Student: How does a nanobody hold on to a site where greasy side chains lie among charges of both signs and exposed backbone? That is the problem posed by this CbrC family protein from Hymenobacter.

The target sequence: METPPVFFYNPNAYKLGIIEAQTIVCECCGKTRPFRYTGNLYCEADPDDLCPWCIADGTAAAKYDGSFVADFEGINPNPNEASVQLSAASTAQVSSRTPGYASWQDDVWLGHCGEACIFLGYVGSQELAPIWNEVQPDAVASGWGEENIRDHMHKDGNMTGYLFRCQHCGQHRLHVDAN

The starting nanobody: EVQLVESGGGLVQPGGSLRLSCAASGFTLGDHDLIHWVRRAPGKGEELVARILLFNRRTYYADSVKGRFTISADISKNTAYLQMNSLRVEDTAVYYCARIHLLVDVDNLGSGFPHWGQGTLVTVSS

In silico complex, binder last:
């Protein structure tokens, strides 16, 4: 059995169920594969059964002229600093070769230090407690209420946190949305 | 147990060279490892000297060492290196290797803090 691809920018994709164990005939490559991508590909077509091999090698994004992420955001929460433009190499790897994460609204991929961040998974207040000082500026800037995020958010709830980590310095970034 | 052991420090004259090693044990260096070299000079705080992301070998160097120092890693030896050329007296410091593992379980984010070695002394003196 061929070893399933590993994704640098979404390393937990299998654990998180973004890629699930399910035998499919991949609509992209036509091969029978033991894994199915459960997320979105932003394109005019609506392919249903995609395998992670066609994500990792960029074939799916090229075939359907699509992106696995809706938008990128590298904004420093400090209101006096301009948005940071992320490197083309990191944004291309995320948009064309990395499975997207499931979110209530269109997903946003956070950056830091000029690069796309690594997506770690879904978080609530309990998970964030040890790193609250790192993510507090993002929580304030989110507009969902800092105290709601600090005290009342659950990772599988109607308001959900999406945790990212800078590949350059290891600092965490937080995106929040709600149903 | 995750451990990092620095070696290769010593006394060298200005203009000389040294190669520091950072041997990892208790884990295997992989794509989600970010390895730093940090130094602490007498009377000064800590300075990030160099870092490398093992995924794509992307590096960072402090302006004070750029062009003179090179960070690298040898996965087969589970070891990171700092090659220090054209050494100056102001490079005198204790040099520490640190590992940040970028892939952590979201249920245990406190485990993602850096792990440090004990340091190796570099003295540059004529």
């Amino acid at each position: 059995m061929e070893t399933p691809p590993v994704f640098f920018y979404n390393p937990n994709a299998y654990k998180l169920g973004i890629i699930e164990a399910q035998t499919i005939v991949c609509e992209c490559c036509g091969k029978t594969r033991p894994f199915r991508y459960t997320g979105n590909l932003y394109c005019e077509a609506d392919p249903d059964d995609l395998c992670p091999w066609c994500i990792a090698d960029g074939t799916a994004a090229a075939k359907y002229d699509g992106s696995f992420v809706a938008d990128f955001e590298g904004i420093n929460p400090n209101p006096n600093e301009a948005s940071v433009q992320l490197s083309a190499a990191s944004t291309a790897q995320v948009s064309s070769r990395t499975p997207g994460y499931a979110s209530w609204q269109d997903d946003v991929w956070l950056g830091h230090c000029g690069e796309a961040c690594i997506f770690l998974g879904y978080v609530g207040s309990q998970e964030l407690a040890p790193i609250w000082n790192e993510v507090q500026p993002d929580a304030v800037a989110s507009g969902w209420g800092e105290e709601n995020i600090r005290d009342h958010m659950h990772k599988d709830g109607n308001m959900t946190g999406y945790l990212f980590r800078c590949q350059h310095c290891g600092q965490h970034r937080l995106h929040v949305d709600a149903n | 147990e995750v451990q990092l052991v620095e070696s290769g420090g010593g006394l060298v004259q200005p203009g000389g060279s040294l190669r520091l090693s950072c041997a990892a044990s208790g884990f295997t260096l992989g794509d989600h490892d970010l390895i730093h070299w940090v130094r602490r000079a007498p009377g000064k705080g800590e300075e990030l000297v160099a870092r490398i992301l093992l995924f794509n070998r992307r590096t960072y160097y402090a302006d004070s060492v750029k062009g003179r120092f090179t960070i690298s890693a040898d996965i087969s030896k589970n070891t990171a290196y700092l090659q220090m050329n054209s050494l100056r007296v102001e490079d005198t410091a204790v040099y520490y290797c640190a590992r940040i593992h970028l892939l952590v379980d979201v249920d245990n984010l406190g485990s993602g803090f850096p792990h440090w070695g004990q340091g190796t002394l570099v003295t540059v003196s004529s």

Tutor: We can compare swaps in the binder, numbering each chain sequentially and not by an antibody scheme. All structures and binding changes here are computed, not measured.

Student: Is the L102F mutant, in CDR3, predicted to be the better binder?

Tutor: No, it is predicted to be far worse. Binder Leu102 nestles against target Ile118, Arg165 and Gln167, whereas the mutant cannot be placed reliably. The ring may be too bulky for that space.

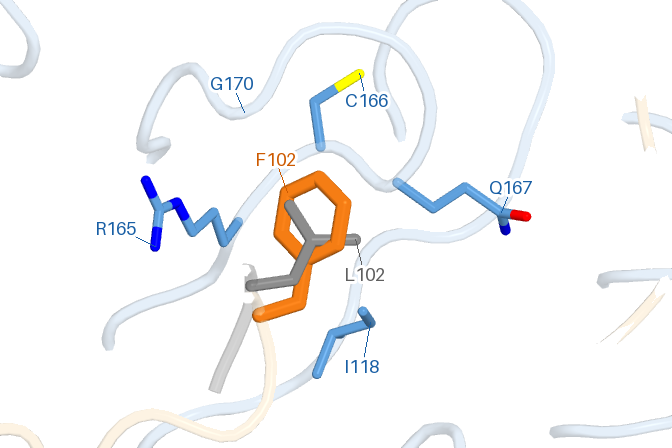
L102F overlaid on the earlier pose near target Ile118, Arg165 and Gln167, with the old side chain gray, the new one orange and target residues blue. Only one of the repeated predictions is pictured each time, with dashes for its possible hydrogen bonds; the discussion ignores those that don't recur across predictions.

Student: Is V106I, in CDR3, expected to enhance or reduce affinity?

Tutor: It is expected to do neither. Isoleucine keeps valine's contacts with target Leu120 and Val123 and trades Gly121 for Glu127, while binder Leu34 loses target Cys169. The extra carbon seems merely tolerated, so Val106 stays.

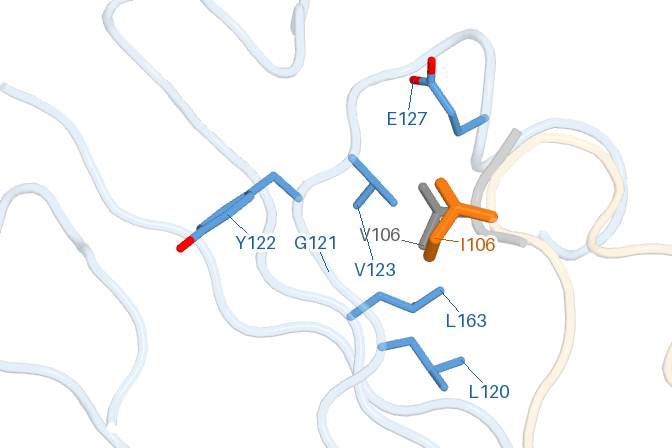
V106I beside target Leu120, Gly121, Val123 and Glu127.

Student: If we make G112A in CDR3, do we lose predicted affinity?

Tutor: No, we are predicted to gain it, and this becomes the running best. Both residues hydrogen-bond through their backbone to target Arg165, and now the backbone of binder Leu102 does too. Alanine is less flexible than glycine and may steady the loop.

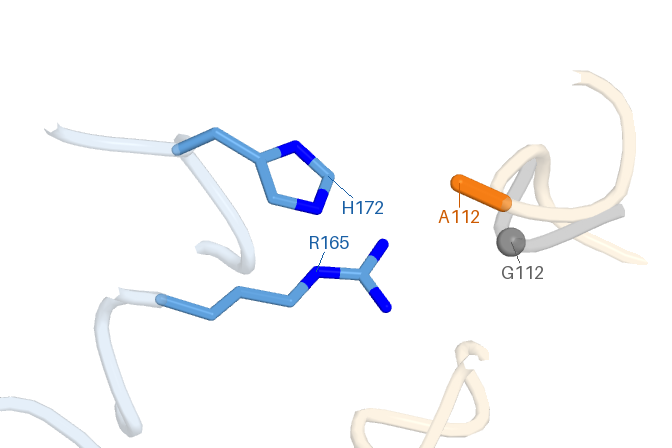
G112A near target Arg165 and His172.

Student: What happens to modelled binding if we go with F55Y in CDR2?

Tutor: It is predicted to improve, so Tyr55 joins Ala112 in the running best. Either ring rests against target Phe8, so the contacts don't explain what the hydroxyl adds.

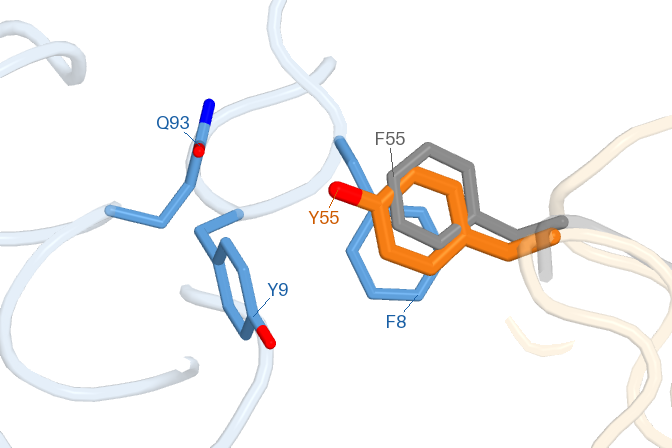
F55Y with target Phe8, Tyr9 and Gln93.

Student: Is L34K, in CDR1, predicted to bind better?

Tutor: No, the prediction is far worse. Leucine touches target His168 and Cys169; lysine keeps His168 and hydrogen-bonds to its backbone, but loses Cys169. Although binder Val104 picks up target Arg165, binder Arg51 loses its bond to the His168 backbone, and binder Leu53 and Arg58 stop packing against target Gln167 and Glu115. Lysine may be competing with Arg51 and unsettling CDR2.

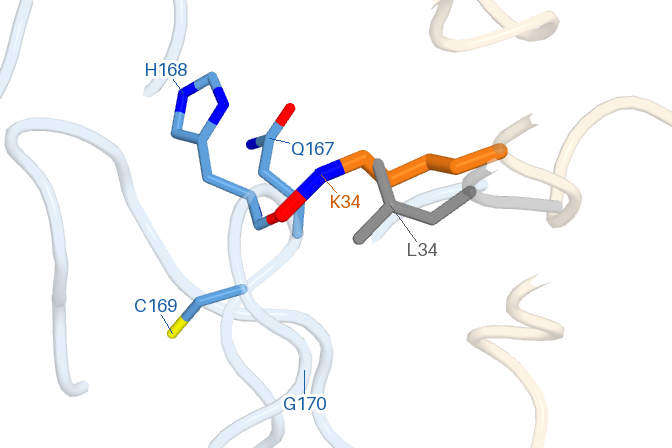
L34K next to target Gln167, His168 and Cys169.

Student: Should we expect H32Y, in CDR1, to raise or lower affinity?

Tutor: Neither is expected, and His32 stays. Histidine hydrogen-bonds to the backbone of target Phe8 and lies against Phe8 and Pro11. Tyrosine keeps all that, adding a bond to the target's Phe7 backbone and contact with Ile118. Extra contacts need not make a better design.

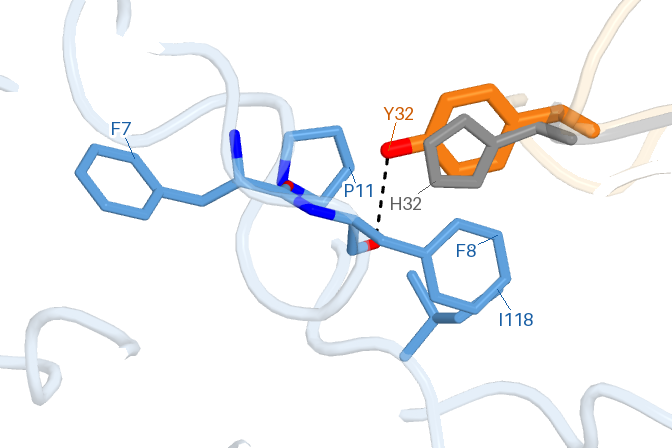
H32Y among target Phe7, Phe8, Pro11 and Ile118.

Student: Does D107M, in CDR3, cost predicted affinity?

Tutor: Yes, predicted affinity falls steeply. Binder Asp107 forms a salt bridge with target Lys155, despite the like charge of target Glu127 nearby. With methionine, no trustworthy arrangement emerges, suggesting that the bridge outweighs the repulsion.

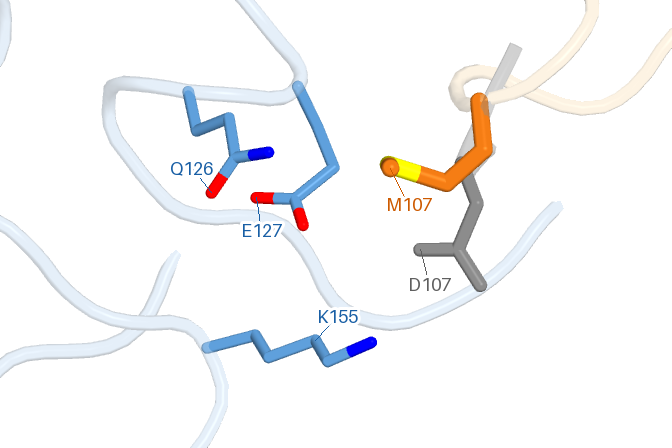
D107M near target Gln126, Glu127 and Lys155.

Student: What does Y55L do to computed binding?

Tutor: Computed binding gets much weaker. Leucine still reaches target Phe8, but packing is lost between binder His32 and target Pro11, and between binder Arg58 and target Glu115. A branched side chain may seat this region differently from a flat ring.

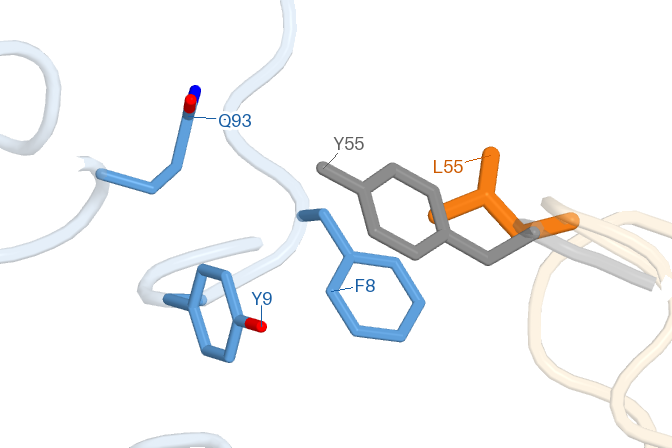
Y55L beside target Phe8, Tyr9 and Gln93.

Student: With Ala112 and Tyr55 in place, is L102F predicted to be the better binder?

Tutor: No, it is again predicted far worse. This time phenylalanine is placed against leucine's partners, target Ile118, Arg165 and Gln167, but the backbone hydrogen bond to Arg165 disappears. The ring probably fits poorly even though it reaches the same neighbours.

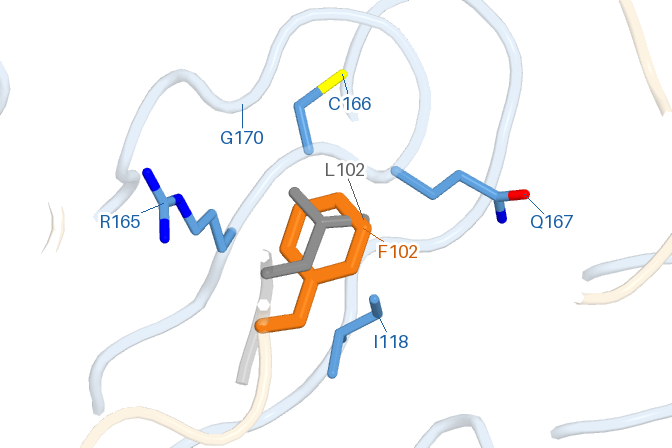
L102F with target Ile118, Arg165 and Gln167.

Student: Is L109H, in CDR3, expected to be affinity-enhancing or affinity-reducing?

Tutor: It is expected to be strongly reducing. Binder Leu109 covers target Ile131 and Leu163, while the mutant's placement is uncertain. Polar histidine is plausibly a poor match for that hydrophobic patch.

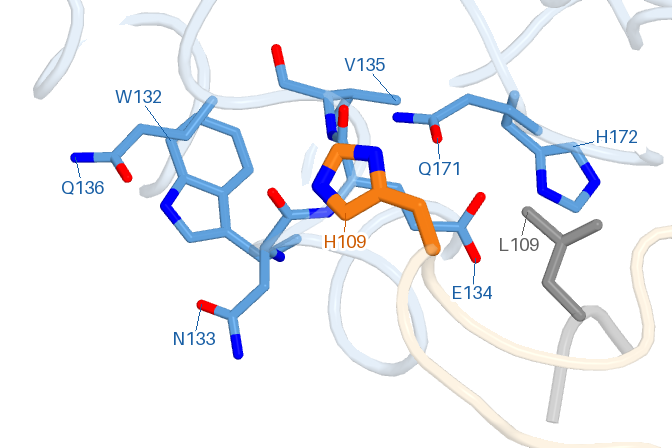
L109H overlaid on the earlier pose, with target residues including Trp132, Val135 and His172.

Student: If we make L109Y, do we lose predicted affinity?

Tutor: Yes, the predicted loss is large, again without a dependable structure. Neither ring substitutes for leucine against target Ile131 and Leu163, so the patch seems to favor a compact aliphatic side chain.

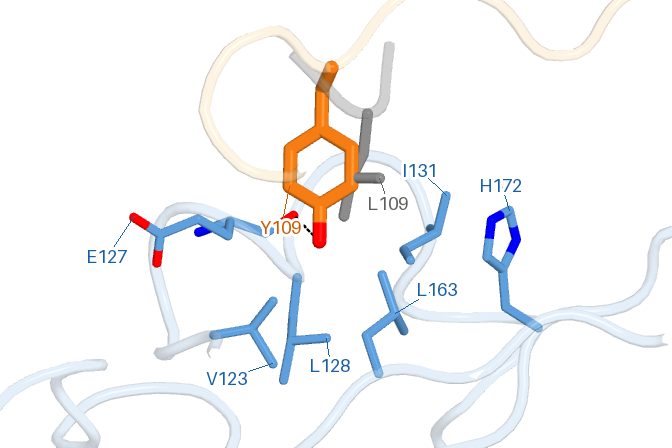
L109Y near target Val123, Ile131 and Leu163.

Student: What happens to modelled binding with Y55A?

Tutor: It is predicted to weaken, though alanine still touches target Phe8. Losing the aromatic ring may be the cost. Leucine fares worse than alanine, so shape seems to matter more than bulk alone.

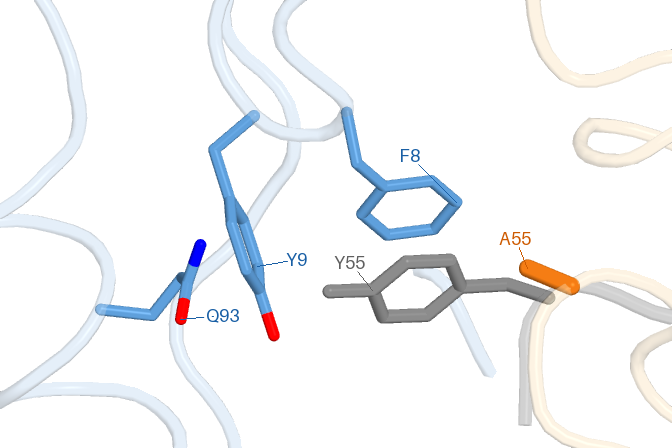
Y55A next to target Phe8, Tyr9 and Gln93.

Student: Is the L103A mutant, in CDR3, predicted to bind better?

Tutor: Yes, it is predicted better, and Ala103 enters the running best. Both side chains contact target Pro11. Perhaps a methyl group fits there more easily, but the contacts don't settle the reason.

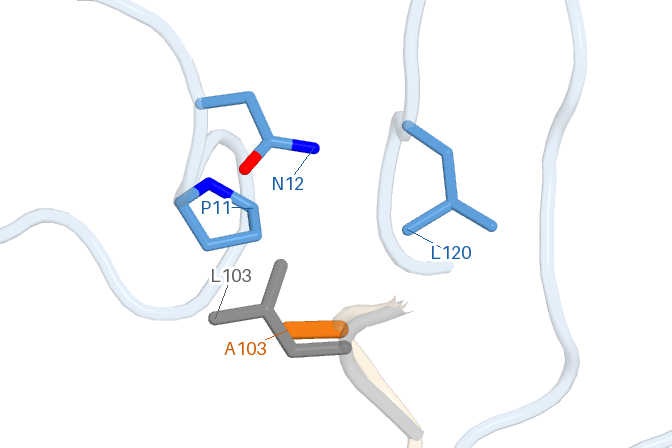
L103A with target Pro11, Asn12 and Leu120.

Student: Is L34F expected to enhance or reduce affinity?

Tutor: It is expected to reduce it. Leucine here touches target Cys169, while phenylalanine leans on His168. Binder Arg58 gains a hydrogen bond to target Gln167, but binder Arg51 loses packing and a hydrogen bond with His168, and binder Leu53 leaves target Phe8. Like lysine, the ring appears to disturb CDR2.

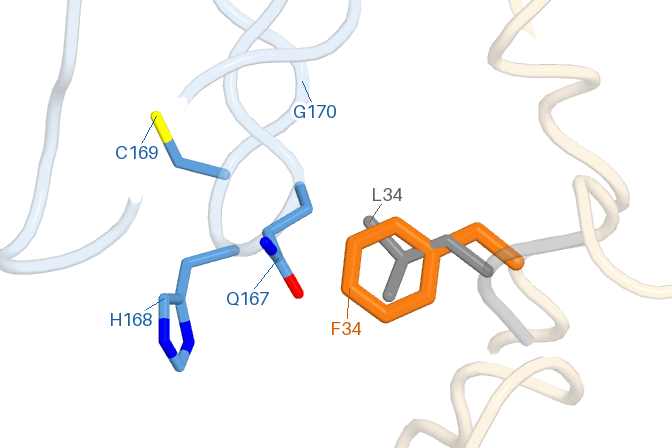
L34F beside target Gln167, His168 and Cys169.

Student: Does F113G, in CDR3, sacrifice predicted affinity?

Tutor: No, predicted affinity is kept. Binder Phe113 only grazes target Pro130, and glycine makes no lasting contact, so there seems little to lose.

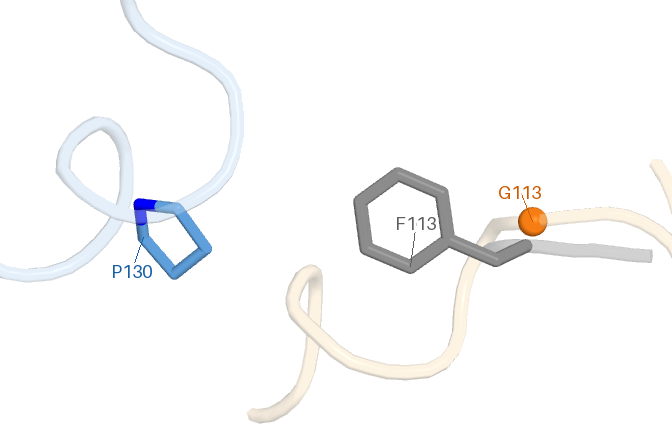
F113G near target Pro130.

Student: What happens to computed binding if we go with F113K?

Tutor: The prediction is roughly unchanged. Lysine gives up the brush with target Pro130 and finds no steady partner. Phe113 stays, though it seems peripheral.

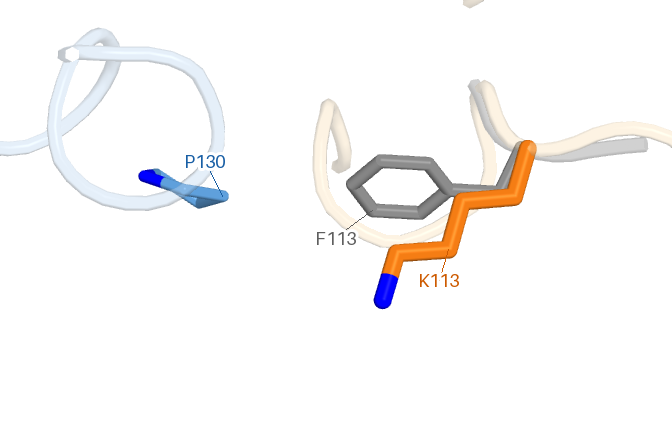
F113K near target Pro130.

Student: Is H101N, in CDR3, predicted to make a better binder?

Tutor: No, it is predicted comparable, so His101 stays. Both residues hydrogen-bond to target Arg165 through their own backbone, which probably makes the side chain less important.

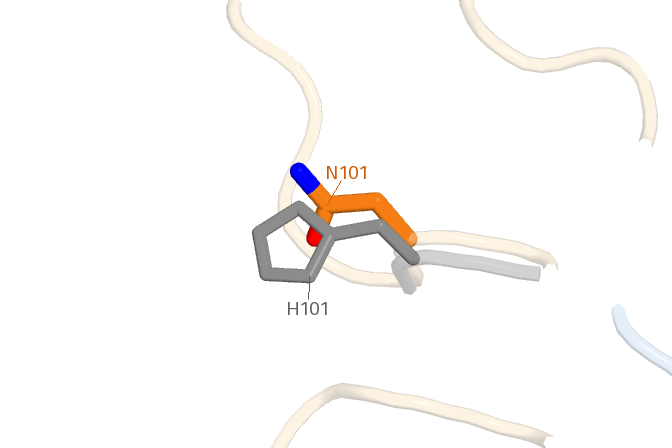
H101N, with no target residue close enough to be drawn.

Student: Is I100Q, in CDR3, expected to raise or lower affinity?

Tutor: It is expected to do neither, and Ile100 stays. Isoleucine skims target Arg165; glutamine also skims Cys169 and Gly170, apparently too lightly to matter.

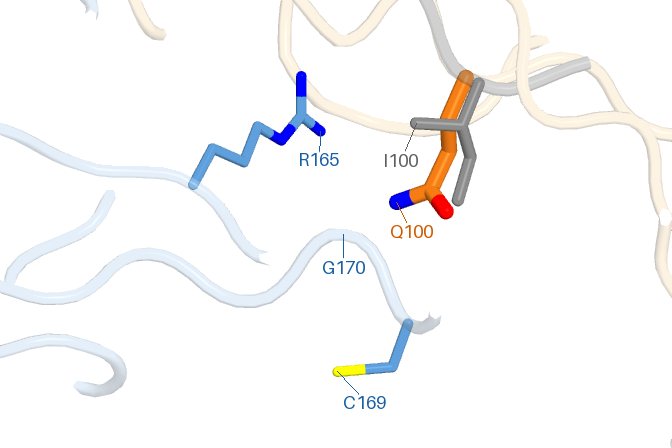
I100Q with target Arg165, Cys169 and Gly170.

Student: Which design comes out best overall?

Tutor: The one carrying G112A, F55Y and L103A. It is predicted to bind far better than the start, with a confidently modelled interface.

Its sequence: EVQLVESGGGLVQPGGSLRLSCAASGFTLGDHDLIHWVRRAPGKGEELVARILLYNRRTYYADSVKGRFTISADISKNTAYLQMNSLRVEDTAVYYCARIHLAVDVDNLGSAFPHWGQGTLVTVSS

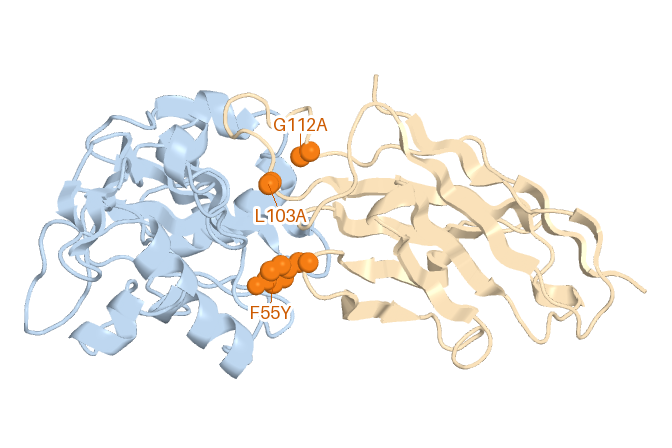
The whole final complex, with the target pale blue, the binder pale orange and side chains that differ from the start as orange spheres.

Student: So what does this target want from a binder?

Tutor: In CDR3, the predictions favor aliphatic side chains of the right shape: Leu102 against target Ile118, Arg165 and Gln167, and Leu109 against target Ile131 and Leu163. They also favor acidic Asp107 facing target Lys155, small Ala103 at target Pro11, and alanine over glycine at binder position 112, whose backbone meets target Arg165.

In the other loops, they favor aromatic Tyr55 on target Phe8, and Leu34 by target Cys169, leaving target His168 to binder Arg51. Binder positions 32, 100, 101, 106 and 113 tolerate the swaps tried, without gain. The predictions argue against rings at binder positions 102 and 109, lysine or phenylalanine at 34, and giving up either the ring at 55 or the charge at 107.